The target is an SH3b domain-containing protein from Hyphomicrobiales.

Target sequence: MTATRLGLLTAALATCLLSTPAFAQNRCAVTDPTGTPLNIRETPNGEIIGRVSNGAGIRVMNTSFDERGRPWALISPRGRNHVVGWVYREFVSCY

Starting nanobody, numbered sequentially: EVQLLESGGGEVQPGGSLRLSCAASGFLLRPGLSSWYRQAPGKQREWVSVIDSSGSAYYAESVKGRFTISRDNAKNTLYLQMSSLRAEDTAVYYCAKTVRIGRDFYLHYWGQGTLVTVKP

Modelled complex:
């Protein structure tokens, strides 16, 4: 009779429940450490078409890079489902 | 006076294609951002795509590679070419115009929508 080890190996295969980082982020805010309003641009690092207040709640709809490789975020104001333009990604924090 | 009018919606089989049009009157589409949105039954309206004044286009991840936004400046018309359609693309599609002027946060206009149904 062979003895059997009951491996409790749970390989429970921890399935990765991790969210993908490439998706839009719904809970973000402008976090410019200087406190000044953040420029909204028509294209990544392009012409300024408006501003968004520091601390304002926003959604990140997409990301892209400018010609120098710096990251930009396409945003919509939270509570409004309208794209308004691109902001510098380093001044955006998502929760 | 100011209008956005969508057309081109209809029924299509999965894997099929449709081209939506949005004719603008009362203002020009080229300045600012011109966008497509969609709203499936019982869901919130969601952003699909945007094209800027230079013609650069950006897409929601769920449609990237399948949808193409374009603008004909001479006809003042925005297009959405949709291909490889799936059941989850079933929605009313809206074109929208967002113009930012330093004084106002935004100017926003919506069309009335055109229905796209993808059925097996």
């Amino acid at each position: 009779m062979t003895a059997t080890r009951l491996g409790l190996l749970t390989a429970a295969l921890a399935t990765c429940l991790l969210s993908t980082p490439a998706f839009a982020q719904n809970r973000c805010a402008v976090t410019d450490p200087t406190g000044t309003p953040l420029n909204i641009r028509e294209t990544p690092n392009g012409e300024i078409i408006g501003r968004v207040s520091n601390g304002a709640g926003i959604r990140v709809m997409n990301t892209s890079f400018d010609e120098r490789g710096r990251p930009w975020a396409l945003i919509s104001p939270r509570g409004r489902n309208h794209v308004v333009g691109w902001v510098y990604r380093e001044f955006v924090s998502c929760y | 006076e100011v209008q956005l009018l969508e057309s081109g919606g209809g029924e299509v089989q999965p894997g099929g294609s449709l081209r939506l049009s949005c004719a603008a009157s009362g203002f020009l589409l080229r300045p600012g951002l011109s966008s497509w949105y969609r709203q499936a039954p019982g869901k919130q309206r969601e952003w699909v795509s945007v094209i800027d004044s230079s013609g650069s286009a950006y897409y929601a991840e769920s449609v990237k590679g399948r949808f193409t936004i374009s603008r004909d400046n001479a006809k003042n018309t925005l297009y959405l070419q949709m291909s490889s359609l799936r059941a989850e693309d079933t929605a009313v599609y809206y074109c929208a115009k967002t113009v930012r002027i330093g004084r106002d946060f935004y100017l926003h206009y919506w069309g009335q929508g055109t229905l796209v149904t993808v059925k097996p």

All structures and mutation effects described here are computed predictions, not measurements.

The first candidate carries F105L/Y106P in CDR3, where Phe105 has no steady partner and Tyr106 grazes target Arg80. Following these mutations, the binder is predicted to bind far more strongly, and it becomes the template for further changes. Leu105 pairs its backbone with target Arg51 and packs against Val52 and Pro77, while Pro106 meets target Ile40, Ile49, Gly50 and Val84. The smaller nonpolar residues probably let the loop settle against the target's strands, though their contributions cannot be separated.

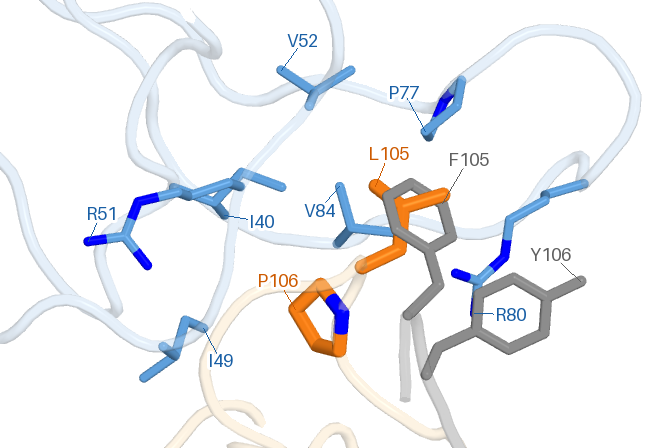
F105L/Y106P, with old side chains gray, new ones orange and target residues, including Ile49, Arg51 and Val52, blue. The close-ups each come from a single predicted structure, whose polar contacts are dashed; the text goes by what most predictions agree on, which may be fewer bonds.

D52A/V99W changes Asp52 in CDR2, which rests on target Thr43, and Val99 in CDR3, which has no lasting target contact. The predicted effect is to improve binding, and both mutations are kept. Ala52 lies against target Glu42, while Trp99 still lacks a partner. Removing a negative charge beside Glu42 may help, but neither mutation is tested alone.

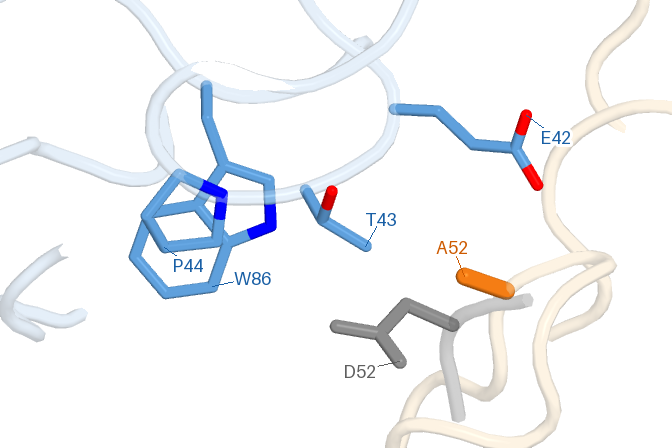
D52A with target Glu42, Thr43, Pro44 and Trp86.

G32H adds a side chain to a CDR1 glycine that brushes target Glu42. In the model, this leaves the binder about as sticky as before, and the template stays. His32 only skims target Glu42 and Ile49, apparently too lightly to matter.

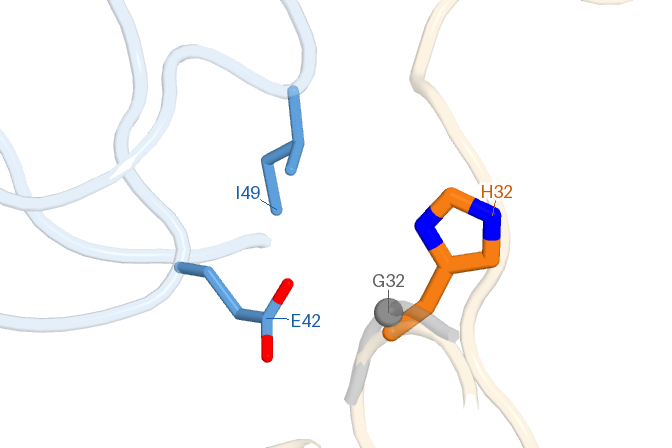
G32H with target Glu42 and Ile49.

I101L alters a CDR3 residue whose backbone hydrogen-bonds to that of target Ile49. After the swap, the candidate is expected to bind about as well as the template, which is retained. Leu101 makes the same bond, as seems reasonable for so similar a residue.

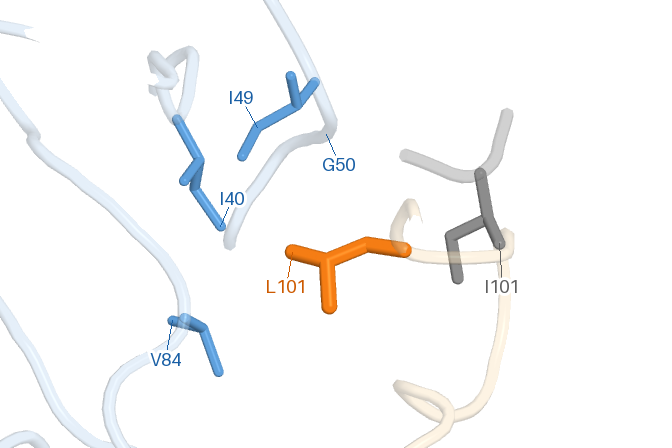
I101L with target Ile40, Ile49, Gly50 and Val84.

G32N returns to the binder glycine at the edge of target Glu42. It does essentially nothing to predicted binding and is not kept. Like histidine, asparagine makes only glancing contact with target Glu42 and Ile49.

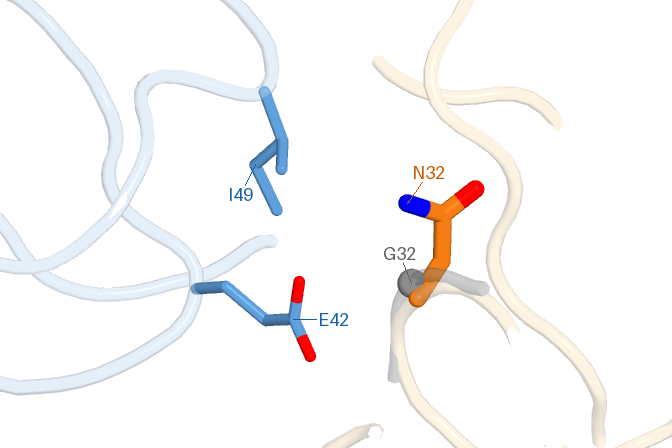
G32N with target Glu42 and Ile49.

S53D replaces a CDR2 serine that hydrogen-bonds to target Glu42 through both backbone and side chain. It renders the modelled binder less sticky, so serine stays. Asp53 keeps the backbone bond but trades the hydroxyl's bond for a negative charge close to Glu42, making repulsion a likely cause.

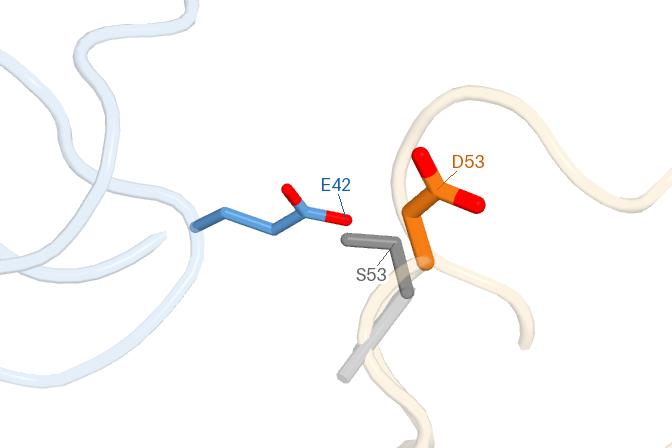
S53D with target Glu42.

T98Y enlarges a CDR3 residue that just reaches target Val83 and Val84. With this mutation, computed binding is about as strong as before, and the template stands. Tyr98 packs against Val84, but binder Pro106 loses that contact and Leu105 leaves target Val52 and Pro77, so gains and losses may cancel.

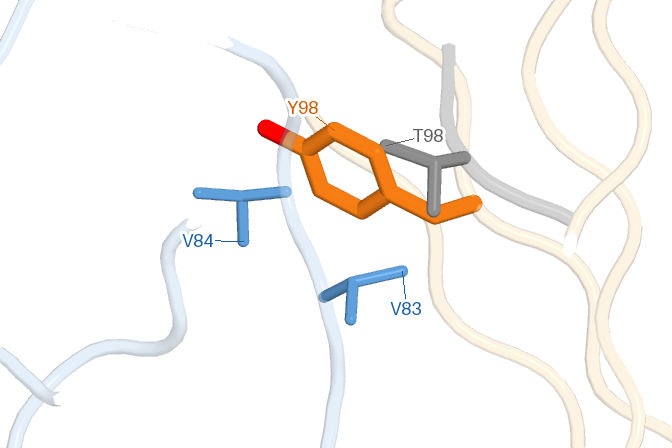
T98Y with target Val83 and Val84.

G32K/Y58F changes both the glycine near target Glu42 and CDR2 Tyr58, which sits against target Pro44 and Trp86. The pair has little effect on predicted binding and is set aside. Lys32 hardly meets Glu42, while Phe58 contacts target Pro44, Ser64 and Trp86, suggesting that the ring serves without its hydroxyl.

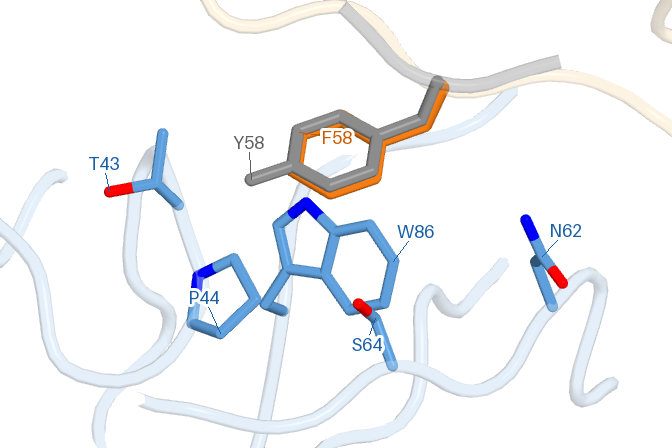
Y58F with target Pro44, Ser64 and Trp86.

I101R puts a long, positively charged side chain on the binder residue that pairs with the backbone of target Ile49. This makes the binder stickier in the prediction, and the candidate becomes the template. Arg101 keeps the pairing, and two contacts seen earlier return: binder Leu105 with the backbone of target Arg51, and binder Pro106 with target Ile40. Arginine adds no contact of its own, so its benefit may be indirect.

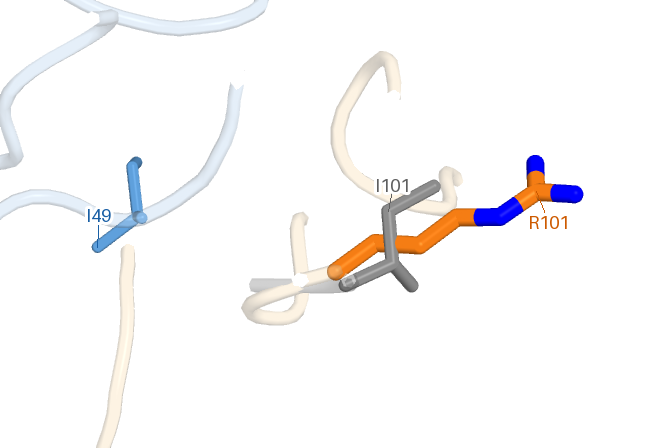
I101R with target Ile49.

L33Y/Y58H changes CDR1 Leu33, which lies against target Glu42 and Ile49, and Tyr58, which covers target Pro44, Ser64 and Trp86. Following these mutations, predicted binding is far weaker, and neither is kept. The binder shifts, with Tyr33 bonding to the Glu42 backbone and pressing on target Val83, Val84 and Gly85, while His58 misses Ser64. Binder Ser53 and Arg101 each lose a hydrogen bond. The bulkier Tyr33 may force the shift, but either mutation could contribute.

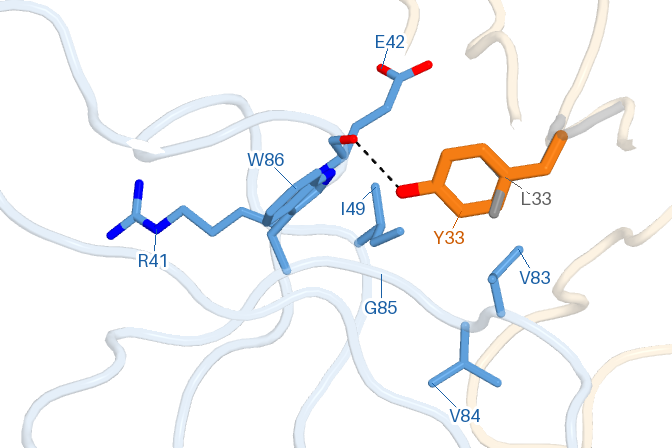
L33Y, with the old binder laid onto the new pose, near target Glu42, Ile49 and Val83 through Trp86.

R101F/G102S alters two CDR3 residues whose backbones bond to target Ile49 and Arg51, respectively. The net effect on computed binding is essentially nil, so the template is unchanged. Phe101 preserves the Ile49 bond, Ser102 has no steady partner, and binder Pro106 leaves target Ile40. A positive charge at 101 therefore seems dispensable, at least alongside Ser102.

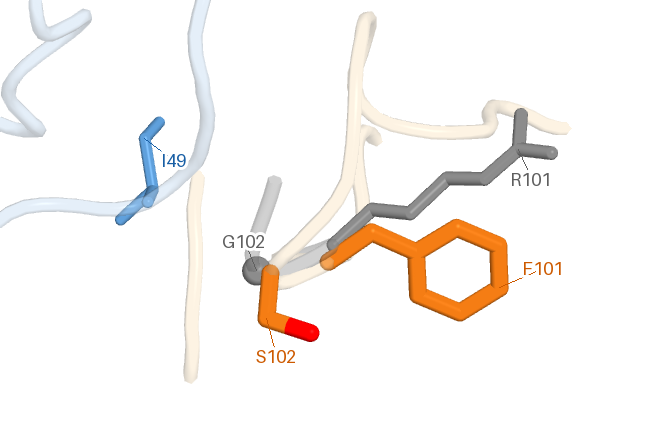
R101F/G102S with target Ile49.

Y58L removes the binder ring that spans target Pro44, Ser64 and Trp86. The modelled binder becomes far less sticky, and tyrosine stays. Leu58 reaches only Trp86, and binder Trp47 and Tyr59 both lose hold of target Asn62. Given the tolerance for phenylalanine, this surface appears to need a broad aromatic ring.

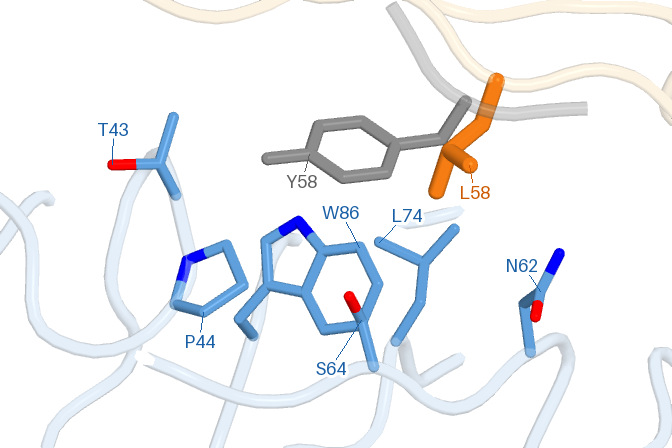
Y58L with target Pro44, Asn62, Ser64 and Trp86.

S56N changes a CDR2 serine in faint contact with target Thr43. Afterward, the candidate is predicted to bind much as before and is not adopted. Asn56 also only grazes Thr43, which suggests a peripheral position.

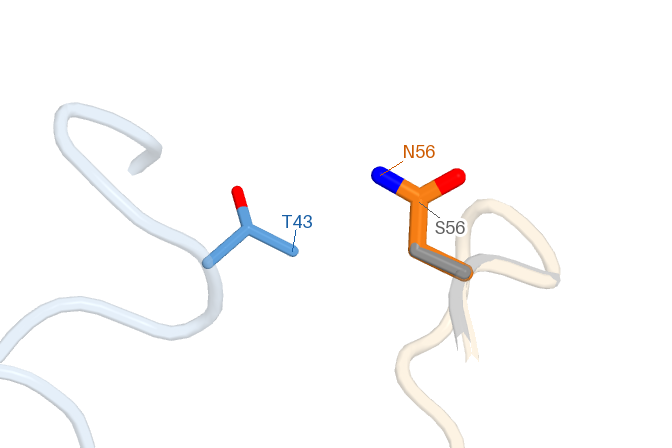
S56N with target Thr43.

H108N replaces a CDR3 histidine that packs against and hydrogen-bonds to target His82. It makes little difference to expected binding, and histidine remains. Asn108 keeps the packing and bonds instead to the backbone of target Val83, plausibly an even trade.

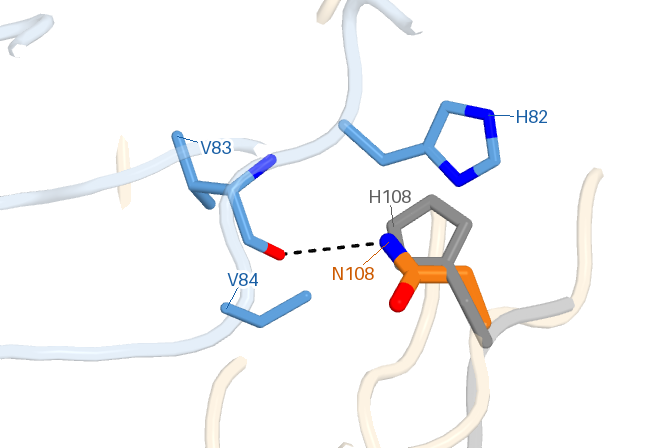
H108N with target His82, Val83 and Val84.

R100K changes a CDR3 arginine that forms a salt bridge with target Glu47 and leans on Ile49. It renders the binder stickier in the model and enters the template. Lys100 makes the same two interactions, so the contacts do not explain the gain.

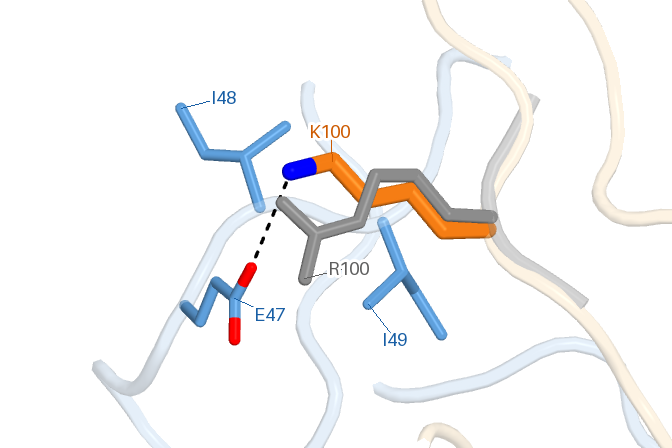
R100K with target Glu47, Ile48 and Ile49.

L33Y, now alone, replaces the binder leucine resting on target Glu42 and Ile49. With it, the candidate is predicted to bind far more weakly and is dropped. Tyr33 contacts target Glu42 and Val83 through Trp86, but binder Arg101 and Asp104 lose their backbone bonds to target Ile49 and Arg51. The larger ring seems to win its contacts at the expense of CDR3's pairing.

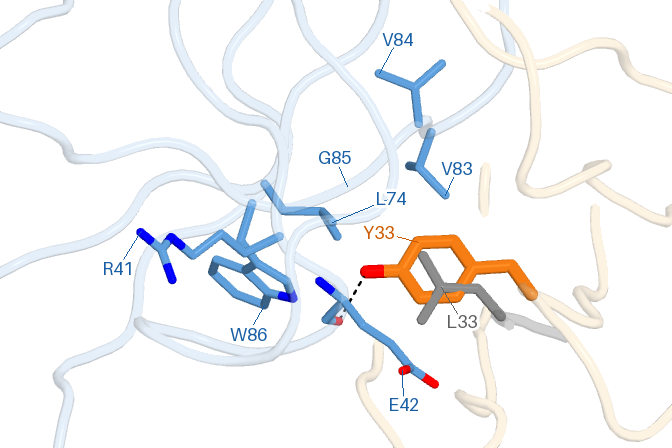
L33Y with target Glu42 and Val83 through Trp86.

R101I restores isoleucine where the binder's arginine pairs with the backbone of target Ile49. The effect is to reduce predicted binding, so arginine stays. Ile101 only brushes Ile49, and binder Pro106 leaves target Ile40. This agrees with the I101R result, although isoleucine did support the backbone bond in an earlier template, so the mechanism is uncertain.

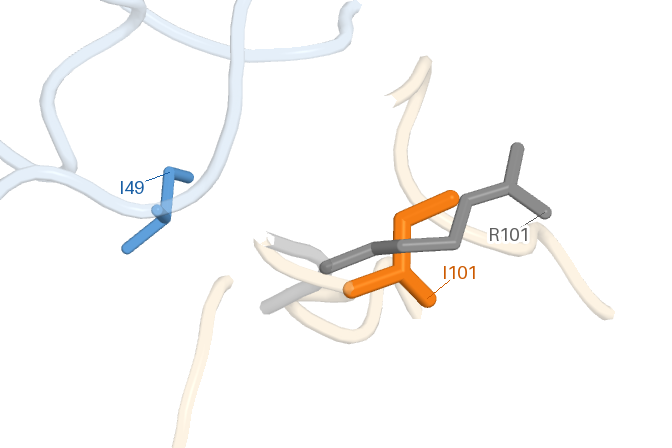
R101I with target Ile49.

P106L/H108T changes binder Pro106, nestled among target Ile40, Ile49, Gly50 and Val84, and binder His108, which lies on target His82. The pair leaves the modelled binder less sticky and is not kept. Thr108 packs against and bonds to His82, but Leu106 retains only Val84. The binder also loses the Lys100 salt bridge and the backbone bonds of Arg101 and Asp104. Proline's rigidity may hold the loop in place, though a cost from H108T cannot be excluded.

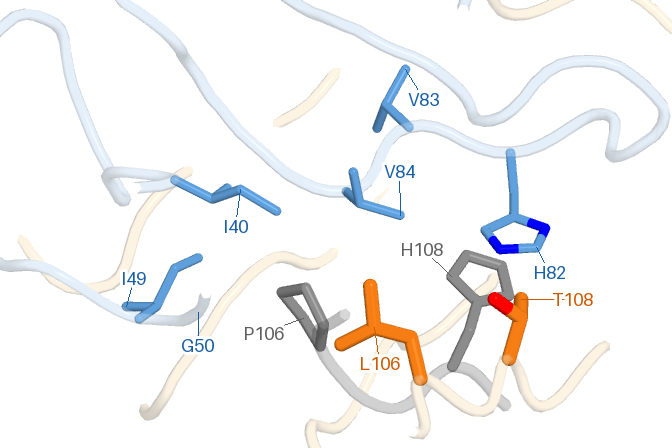
P106L/H108T with target Ile40, Ile49, His82 and Val84.

The best design is the R100K candidate, which carries D52A/V99W/R100K/I101R/F105L/Y106P. It is predicted to bind far better than the start, with a confidently modelled interface.

Final sequence: EVQLLESGGGEVQPGGSLRLSCAASGFLLRPGLSSWYRQAPGKQREWVSVIASSGSAYYAESVKGRFTISRDNAKNTLYLQMSSLRAEDTAVYYCAKTWKRGRDLPLHYWGQGTLVTVKP

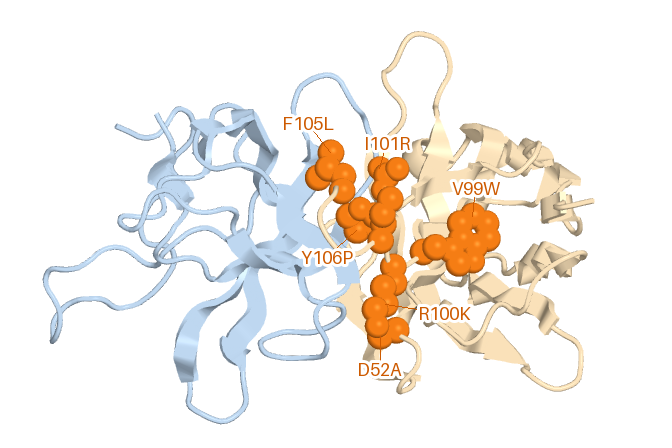
The final complex, with the target pale blue, the binder pale orange and side chains that differ from the start as orange spheres.

The predictions favor a CDR3 that pairs its backbone with target Ile49 and Arg51 through binder positions 101, 104 and 105, with leucine at 105 and proline at 106 covering the neighboring nonpolar surface. They prefer lysine to arginine at 100, opposite target Glu47, and arginine to isoleucine at 101. Around target Glu42 they favor leucine at binder position 33, a neutral hydrogen-bond donor such as serine at 53, and alanine at 52, tested only together with Trp99. Binder position 58 is best served by a six-membered aromatic ring against target Pro44 and Trp86. Framework Tyr37, Trp47 and Trp110 add contacts around target His82 and Val83 but are untested, while binder positions 32, 56, 98 and 108 tolerate some substitutions without gain. The predictions argue against tyrosine at 33, aspartate at 53, leucine at 58 and changes that break CDR3's backbone pairing, even when they add contacts elsewhere.